Any binder to this site on a bacterial SET domain-containing protein must fit a surface assembled from helices, strands and loops, and must repay the cost of stripping water from both side chains and backbone. The candidate here is a helical minibinder of 64 residues. All structures and binding outcomes described are computed predictions, not measurements.

The target sequence is: MVIAETDSRFEVRPSGVPGAGAGLFARVDLPAGAELEVVGVLVERDSPPDFCSHFADCHKFRVGEKWLLVPLGFGGMVNHSDAPNTTHHVRGDRVFLRTLRPVAAGEELFLCYAPAARTRMGLI

The starting binder is: SQDEKDVATILKLFRGYRQNFRLMGKSEKEYLKFTKDILRGPYDKEHWRKMVKNSPELQEILNQ

The predicted pose of the binder on its target:
């Protein structure tokens, strides 16, 4: 199993954002600073595996100078908002989402995507 | 070899995409089309074509 993530605090449901498909939701009240590790596959930038993951280009995470984390599982289901309730940070070769404020049970989680990723989304 | 490492990473990505398609409620047929489109895609490098042609694992996906 590539995705070994089972976290009962979260669930995937249809997003409240029109046209976004699936989204990630809190199942329980979350405090500010709650964390979710983004599980996924590390790929070298500009390698054949990176090219195989271009579908995910708008939400891959930079890890150092030469690696990208292709998010899978819950971390890959978080949609963009200009007013997000999460942010991300990198520790070593691992990426984590962290809530910016308390998040109520049933509330959708959002991340603000990097400027380059937002630009690509706007060119659709 | 580097090709063998790259193929292994690609297969790991494809297994992860399959699990993600299930999470999103998408069908196995949609997943298979998605992976075949990636392998057949317009990314046209001689190295890529050789790697895919010479990989039994990637050929098996194309033949499903």
């Amino acid at each position: 199993m590539v995705i070994a993530e089972t976290d009962s605090r979260f669930e995937v449901r249809p997003s409240g954002v029109p046209g976004a498909g699936a989204g990630l939701f809190a199942r329980v009240d979350l405090p500010a600073g709650a964390e979710l590790e983004v599980v996924g596959v590390l790929v070298e930038r500009d390698s054949p595996p990176d090219f195989c993951s271009h579908f995910a280009d708008c939400h891959k995470f930079r890890v150092g100078e030469k690696w990208l984390l292709v998010p899978l599982g819950f971390g890959g289901m978080v949609n963009h908002s200009d007013a997000p309730n999460t942010t991300h940070h990198v520790r070593g070769d691992r990426v984590f989402l962290r809530t910016l404020r308390p998040v109520a049970a049933g509330e959708e989680l959002f991340l603000c995507y990097a400027p380059a990723a937002r630009t690509r989304m706007g060119l659709i | 070899s580097q090709d063998e490492k790259d193929v292994a990473t690609i297969l790991k990505l494809f297994r992860g995409y399959r699990q993600n398609f299930r999470l999103m409620g998408k069908s196995e047929k949609e997943y298979l089309k998605f992976t075949k489109d990636i392998l057949r895609g317009p990314y046209d490098k001689e190295h890529w074509r050789k790697m895919v042609k010479n990989s039994p694992e990637l050929q098996e996906i194309l033949n499903q």

Each round edits the best design so far, called the incumbent.

Round 1 pairs D6M with M24F, and predicted binding is much weaker. In the binder's first helix, Met6 keeps the contacts of Asp6 with target Pro48 and Pro49, while Phe24 adds target Ala22 to Met77. Binder Asn20, however, loses its hydrogen bond to the target Gly73 backbone, which may outweigh the added packing.

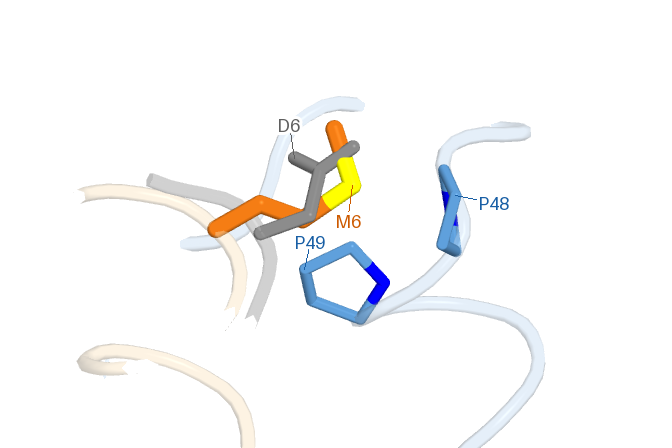
D6M beside target Pro48 and Pro49, with the old side chain gray, the new one orange and target residues blue. In every panel, a dashed line is a polar contact in that particular model; only those that persist from model to model count as bonds in the text.

In round 2, I10W and N20V bring a large predicted loss. Binder Ile10 rests against target Pro48, Pro49 and Cys52, and the bulkier tryptophan misses Pro49. Binder Val20, lacking an amide, gives up the bond to target Gly73 and also leaves Met77. Either edit could be responsible.

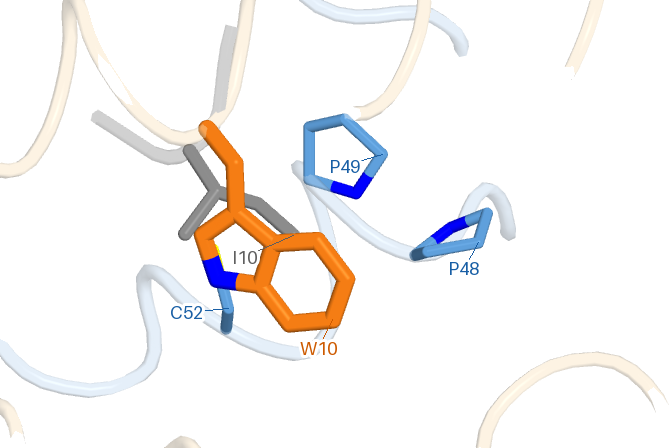
I10W with target Pro48, Pro49 and Cys52.

Round 3 introduces R15E and Y43K, which are predicted to improve binding and are carried forward. Binder Lys43 abandons the tyrosine's contact with target Phe51, which binder Pro42 now meets, while binder Glu15 only grazes the target's N-terminus. These contacts do not readily explain the gain.

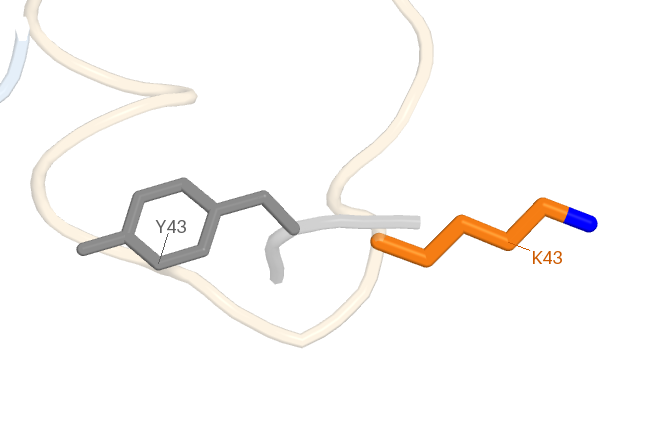
Y43K, with the old binder laid onto the new pose and no target residue near enough to draw.

With L13I, M24T and M51T in round 4, predicted affinity falls. Both threonines keep the methionines' partners, but binder Ile13 holds only target Val41 and Pro49, losing Val70. Branching nearer the backbone may shorten its reach into this nonpolar patch.

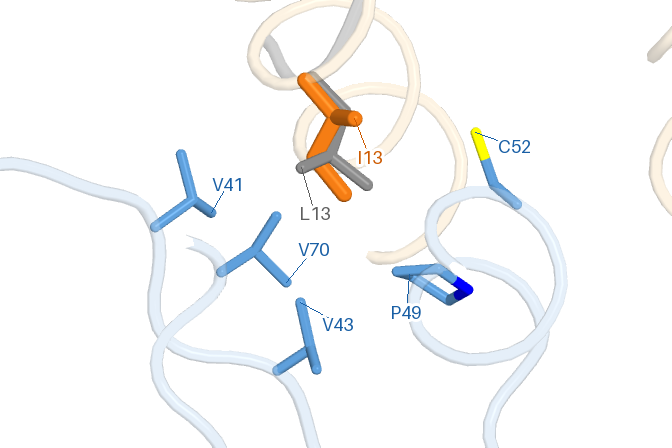
L13I among target Val41, Val43, Pro49 and Val70.

Round 5 combines Q19W and N20R, and the predicted effect is negative. Binder Trp19 spreads over target Ile3, Glu5, Leu72 and Gly73, while binder Arg20 bonds to the backbone of target Pro71 instead of Gly73. Binder Leu23 and Met24 each shed a contact, suggesting that the larger residues displace their neighbors.

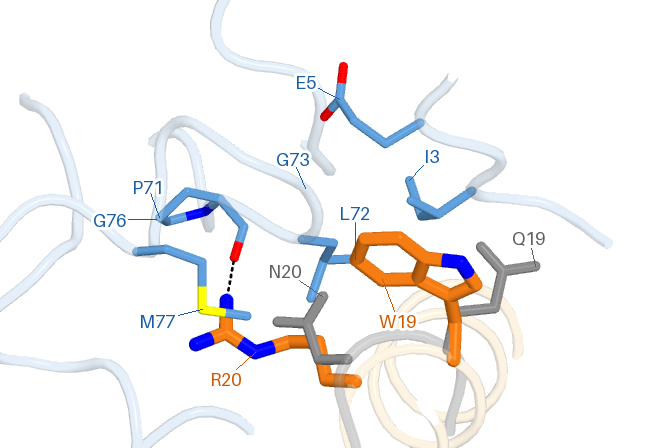
N20R and Q19W with target Ile3, Glu5, Pro71, Leu72 and Gly73.

E15Y and L23V, in round 6, are predicted to impair binding severely. Neither new residue holds a stable contact, whereas binder Leu23 had reached target Gly73 and Met77. The binder shifts and its Asn20 loses the backbone hydrogen bond, so this end of the helix appears to come loose.

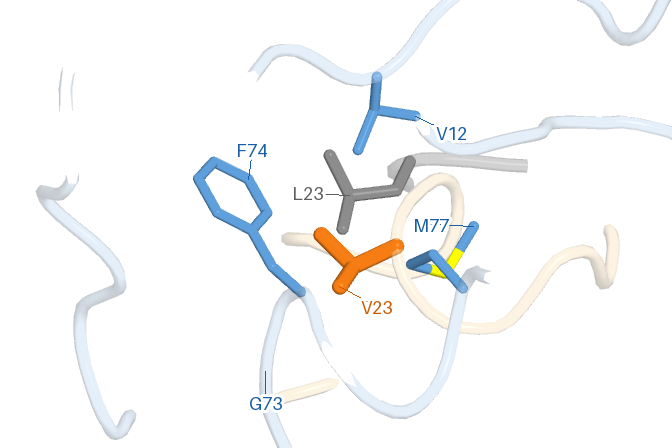
L23V near target Gly73 and Met77, with the old binder laid onto the new pose.

Round 7 makes G16L, F34V and W48Y, and predicted binding is weaker. Binder Leu16 settles against target Leu72, and binder Tyr48 retains the tryptophan's partners. In the binder's second helix, Val34 no longer reaches target Phe55 or Ala56, making the missing ring a plausible cause.

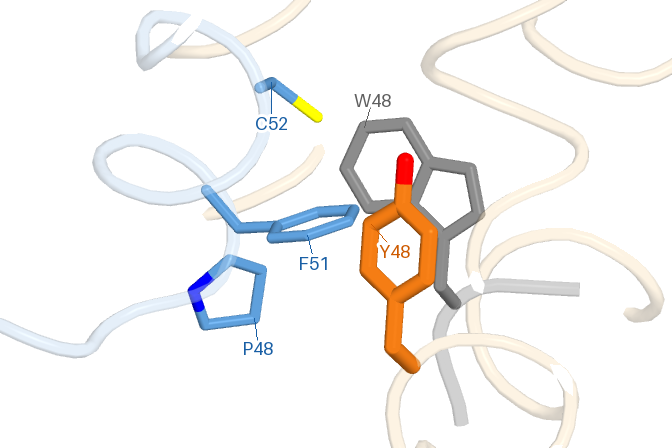
W48Y with target Pro48, Phe51 and Cys52.

In round 8, D6M and Y17M lower predicted affinity sharply. Binder Met6 loses target Pro49, and binder Met17 exchanges target Ala56 and Leu72 for Phe55. A flexible chain may replace a ring poorly, although D6M, also present in round 1, could share the blame.

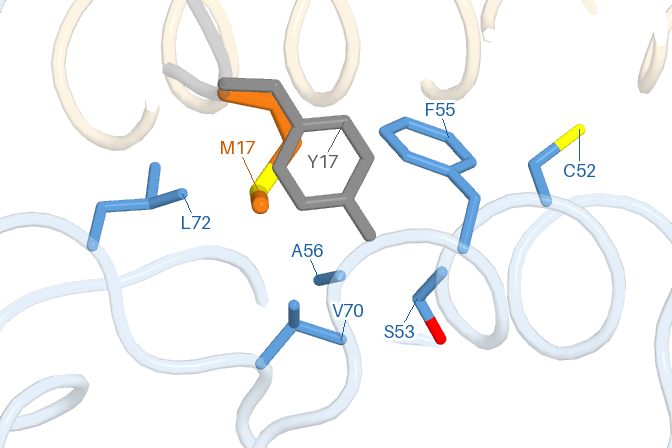
Y17M with target Phe55, Ala56 and Leu72.

Round 9 brings N20Q and P42L, a predicted gain, and both join the incumbent. Binder Leu42 spans target Pro48 and Phe51, where proline met only Phe51. Binder Gln20 keeps target Leu72 but loses Met77 and the Gly73 bond. The wider nonpolar contact seems the likelier benefit, though neither edit is tested alone.

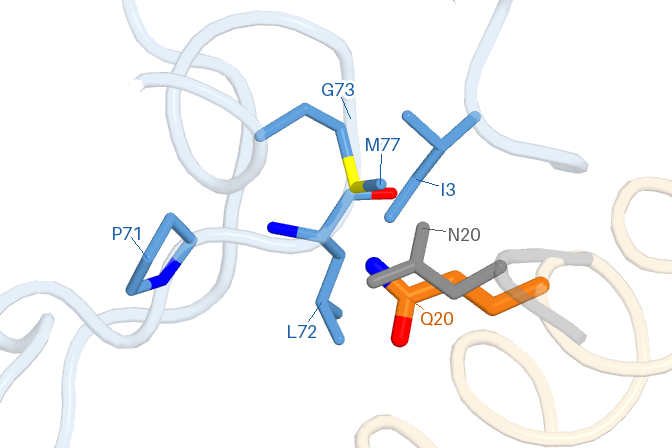
N20Q with target Leu72, Gly73 and Met77.

For I10R and G41M in round 10, the predicted effect is strongly negative. The binder cannot be placed reliably, so its new contacts are unknown. Burying a charge where binder Ile10 met target Pro48, Pro49 and Cys52 would probably be costly.

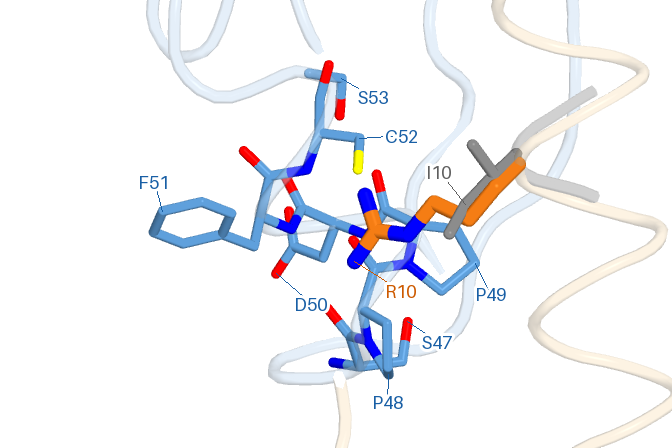
I10R near target Pro48, Pro49 and Cys52, with the variant laid onto the earlier pose.

Round 11 applies Y17R, F34Y and L42H, and predicted affinity falls steeply. Binder Arg17 keeps target Phe55 but loses Leu72 and a hydrogen bond to the Cys52 backbone. Binder His42 disengages, while binder Tyr34 stays on target Phe55. Greater polarity at positions 17 and 42 may be ill suited to these oily partners.

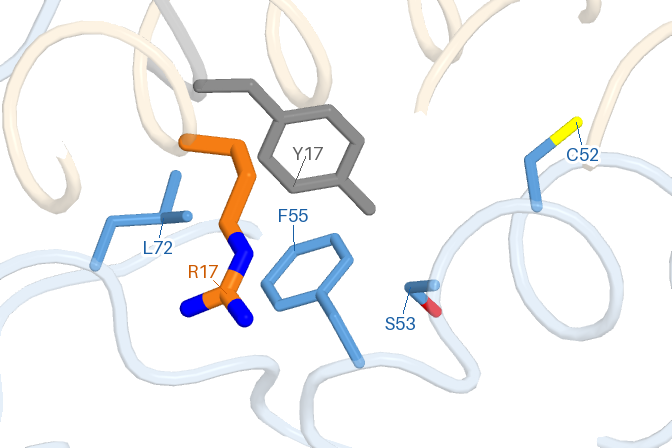
Y17R with target Cys52, Ser53, Phe55 and Leu72.

Y17F and Q19I, in round 12, leave predicted binding about unchanged, and the incumbent stays. Binder Phe17 cannot bond to target Cys52 but lies against Ala56 and Leu72, while binder Ile19 merely brushes target Val2 and Ile3. The ring at position 17 thus seems to matter more than its hydroxyl.

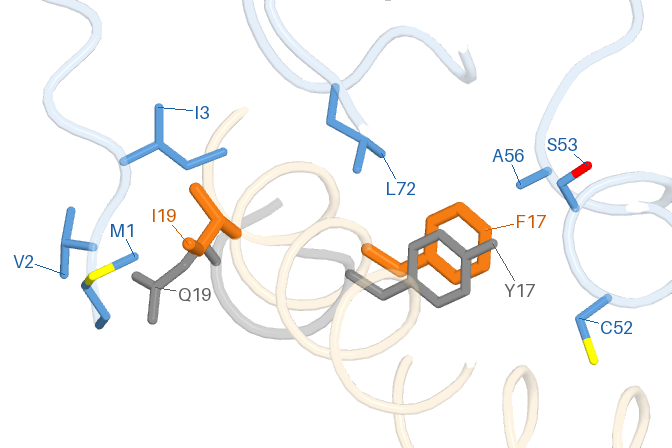
Y17F and Q19I with target Val2, Ile3, Cys52, Ala56 and Leu72.

Round 13 combines K12Q, L13K and Q20M, giving a large predicted loss. No dependable binding arrangement emerges. Binder Leu13 had nestled among target Val41, Val43, Pro49 and Val70, whose side chains cannot compensate a lysine's charge, so this edit is the main suspect.

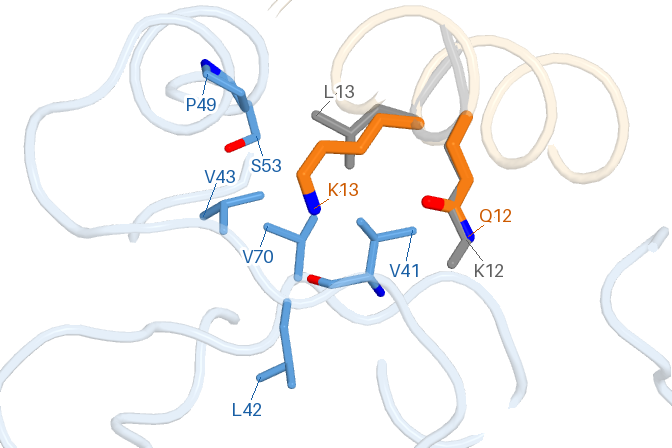
L13K and K12Q near target Val41, Val43, Pro49 and Val70, with the variant laid onto the earlier pose.

After G16L and L42Y in round 14, predicted binding is far weaker. The binder's placement is again uncertain, leaving no contacts to interpret. Both edits add bulk, so crowding near target Leu72 or Phe51 is possible.

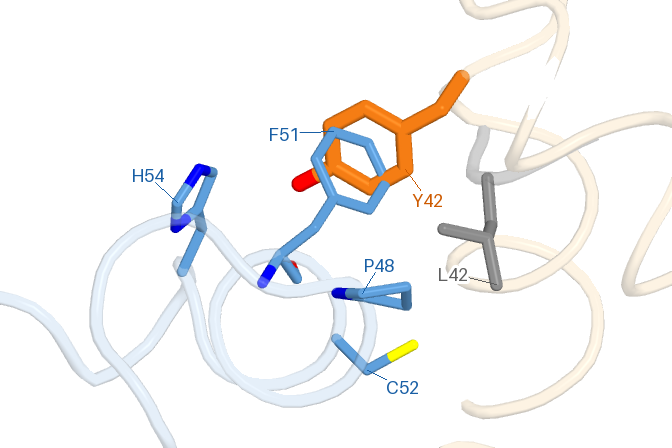
L42Y near target Pro48 and Phe51, with the variant laid onto the earlier pose.

Round 15 makes G41L, L42I and W48E, which are predicted to impair binding. Binder Leu41 gains target Phe55, but binder Ile42 lets go of target Pro48 and Phe51. Binder Glu48 still meets that pair, though a carboxylate presumably covers it less well than an indole.

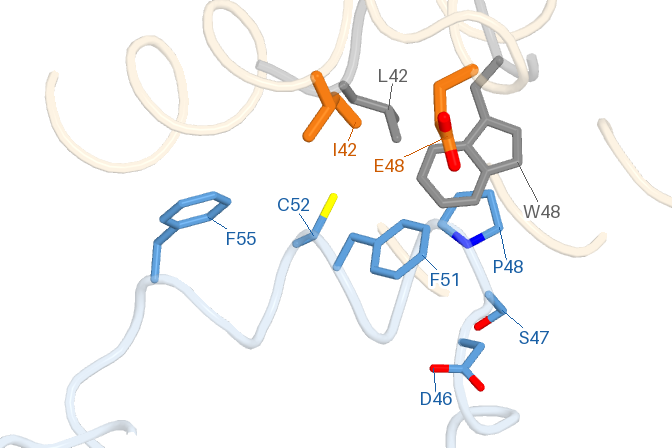
W48E and L42I with target Ser47, Pro48, Phe51 and Cys52.

In round 16, F14Q, L23P and L42Y produce a steep fall in predicted affinity. Binder Tyr42 keeps the leucine's partners and bonds to the target Asp46 backbone, but binder Trp48 loses target Ser47 and Pro48. Binder Gln14 and Pro23 make no lasting contact, and proline may also destabilize the first helix.

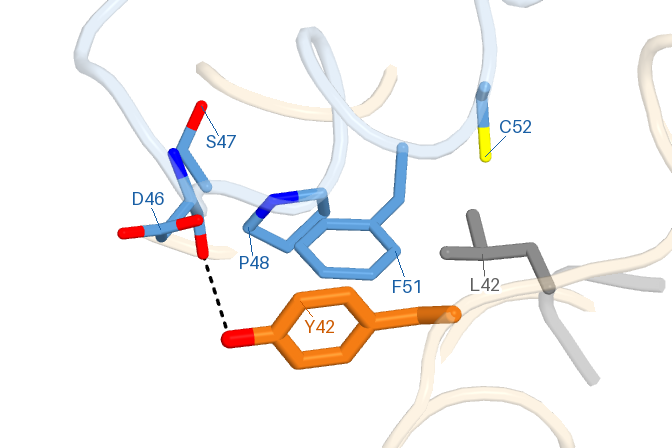
L42Y with target Asp46, Ser47, Pro48 and Phe51.

Round 17 introduces K12R, Y17F and F34Y; predicted affinity rises, and all three are kept. Binder Arg12 stays on target Val41, and binder Phe17 adds target Ser53 and Val70 while surrendering its bond to Cys52. Binder Tyr34 now bonds to the backbone of target Cys52 and His54, and binder Gln20 to that of target Gly73. In effect a hydroxyl moves from position 17 to 34, where it may satisfy the target backbone better. Tyr34 made neither bond in round 11, so its value probably depends on its neighbors.

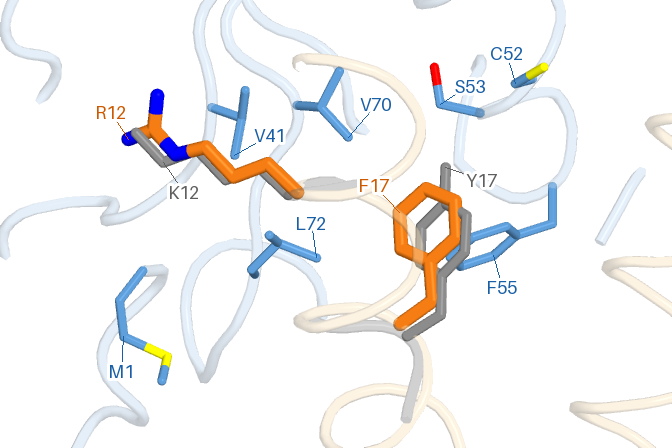
Y17F and K12R with target Val41, Ser53, Phe55, Val70 and Leu72.

With R12A and F14Y in round 18, the predicted effect is strongly negative. Binder Ala12 cannot reach target Val41, whereas binder Tyr14 remains against target Cys52. Losing the arginine's long aliphatic stem may be costly, but the added hydroxyl cannot be excluded as a cause.

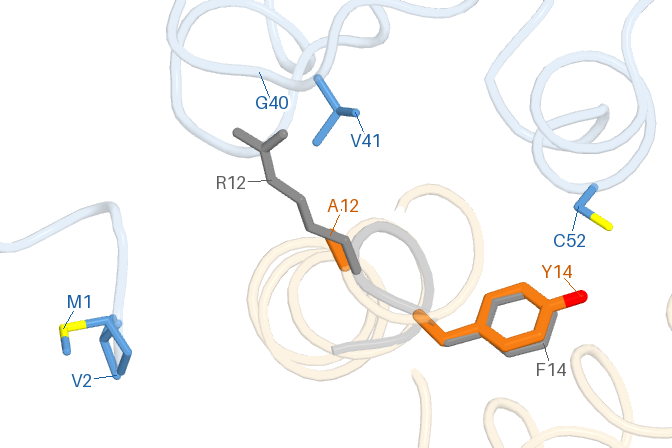
R12A and F14Y with target Val41 and Cys52.

Round 19 pairs Y34F with E57N, and predicted binding is weaker. Binder Phe34 retains target Phe55 but forfeits the backbone hydrogen bonds, and binder Gln20 loses its bond too. Since binder position 57 lies off the interface, the result supports a role for the Tyr34 hydroxyl.

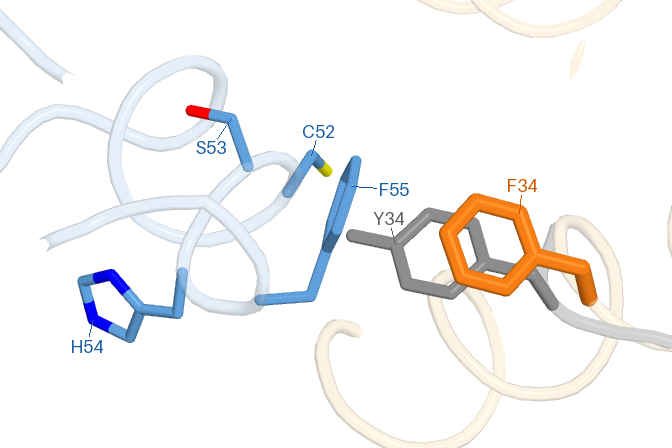
Y34F with target Cys52, Ser53, His54 and Phe55.

The best design overall is that of round 17, carrying K12R, R15E, Y17F, N20Q, F34Y, P42L and Y43K. Its interface is modelled with confidence, and its predicted binding is much stronger than that of the starting binder.

Its sequence is: SQDEKDVATILRLFEGFRQQFRLMGKSEKEYLKYTKDILRGLKDKEHWRKMVKNSPELQEILNQ

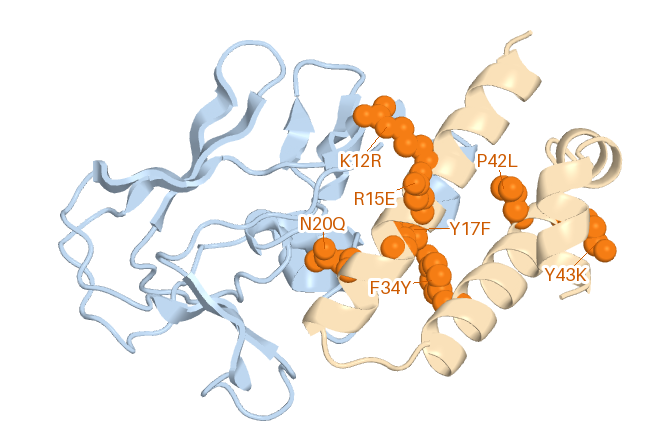
The final complex, with the target pale blue, the binder pale orange and side chains that differ from the start as orange spheres.

Although every round mixes edits, the predictions consistently favor a closely fitted nonpolar face supported by hydrogen bonds to the target backbone. On the binder's first helix, this means Ile10 against target Pro48, Pro49 and Cys52, Leu13 against target Val41 and Val70, and an aromatic ring at position 17 against target Phe55 and Leu72. A long side chain appears useful at binder position 12, as does an amide at position 20 that can reach target Gly73. Elsewhere, the predictions favor binder Tyr34 bonding to target Cys52 and His54, with binder Leu42 and Trp48 covering target Pro48 and Phe51. They disfavor designs with charge at binder positions 10, 13, 17 or 48, β-branched replacements at 13, 23, 34 or 42, added bulk at the binder's Gly16 or Gly41, or proline within its first helix.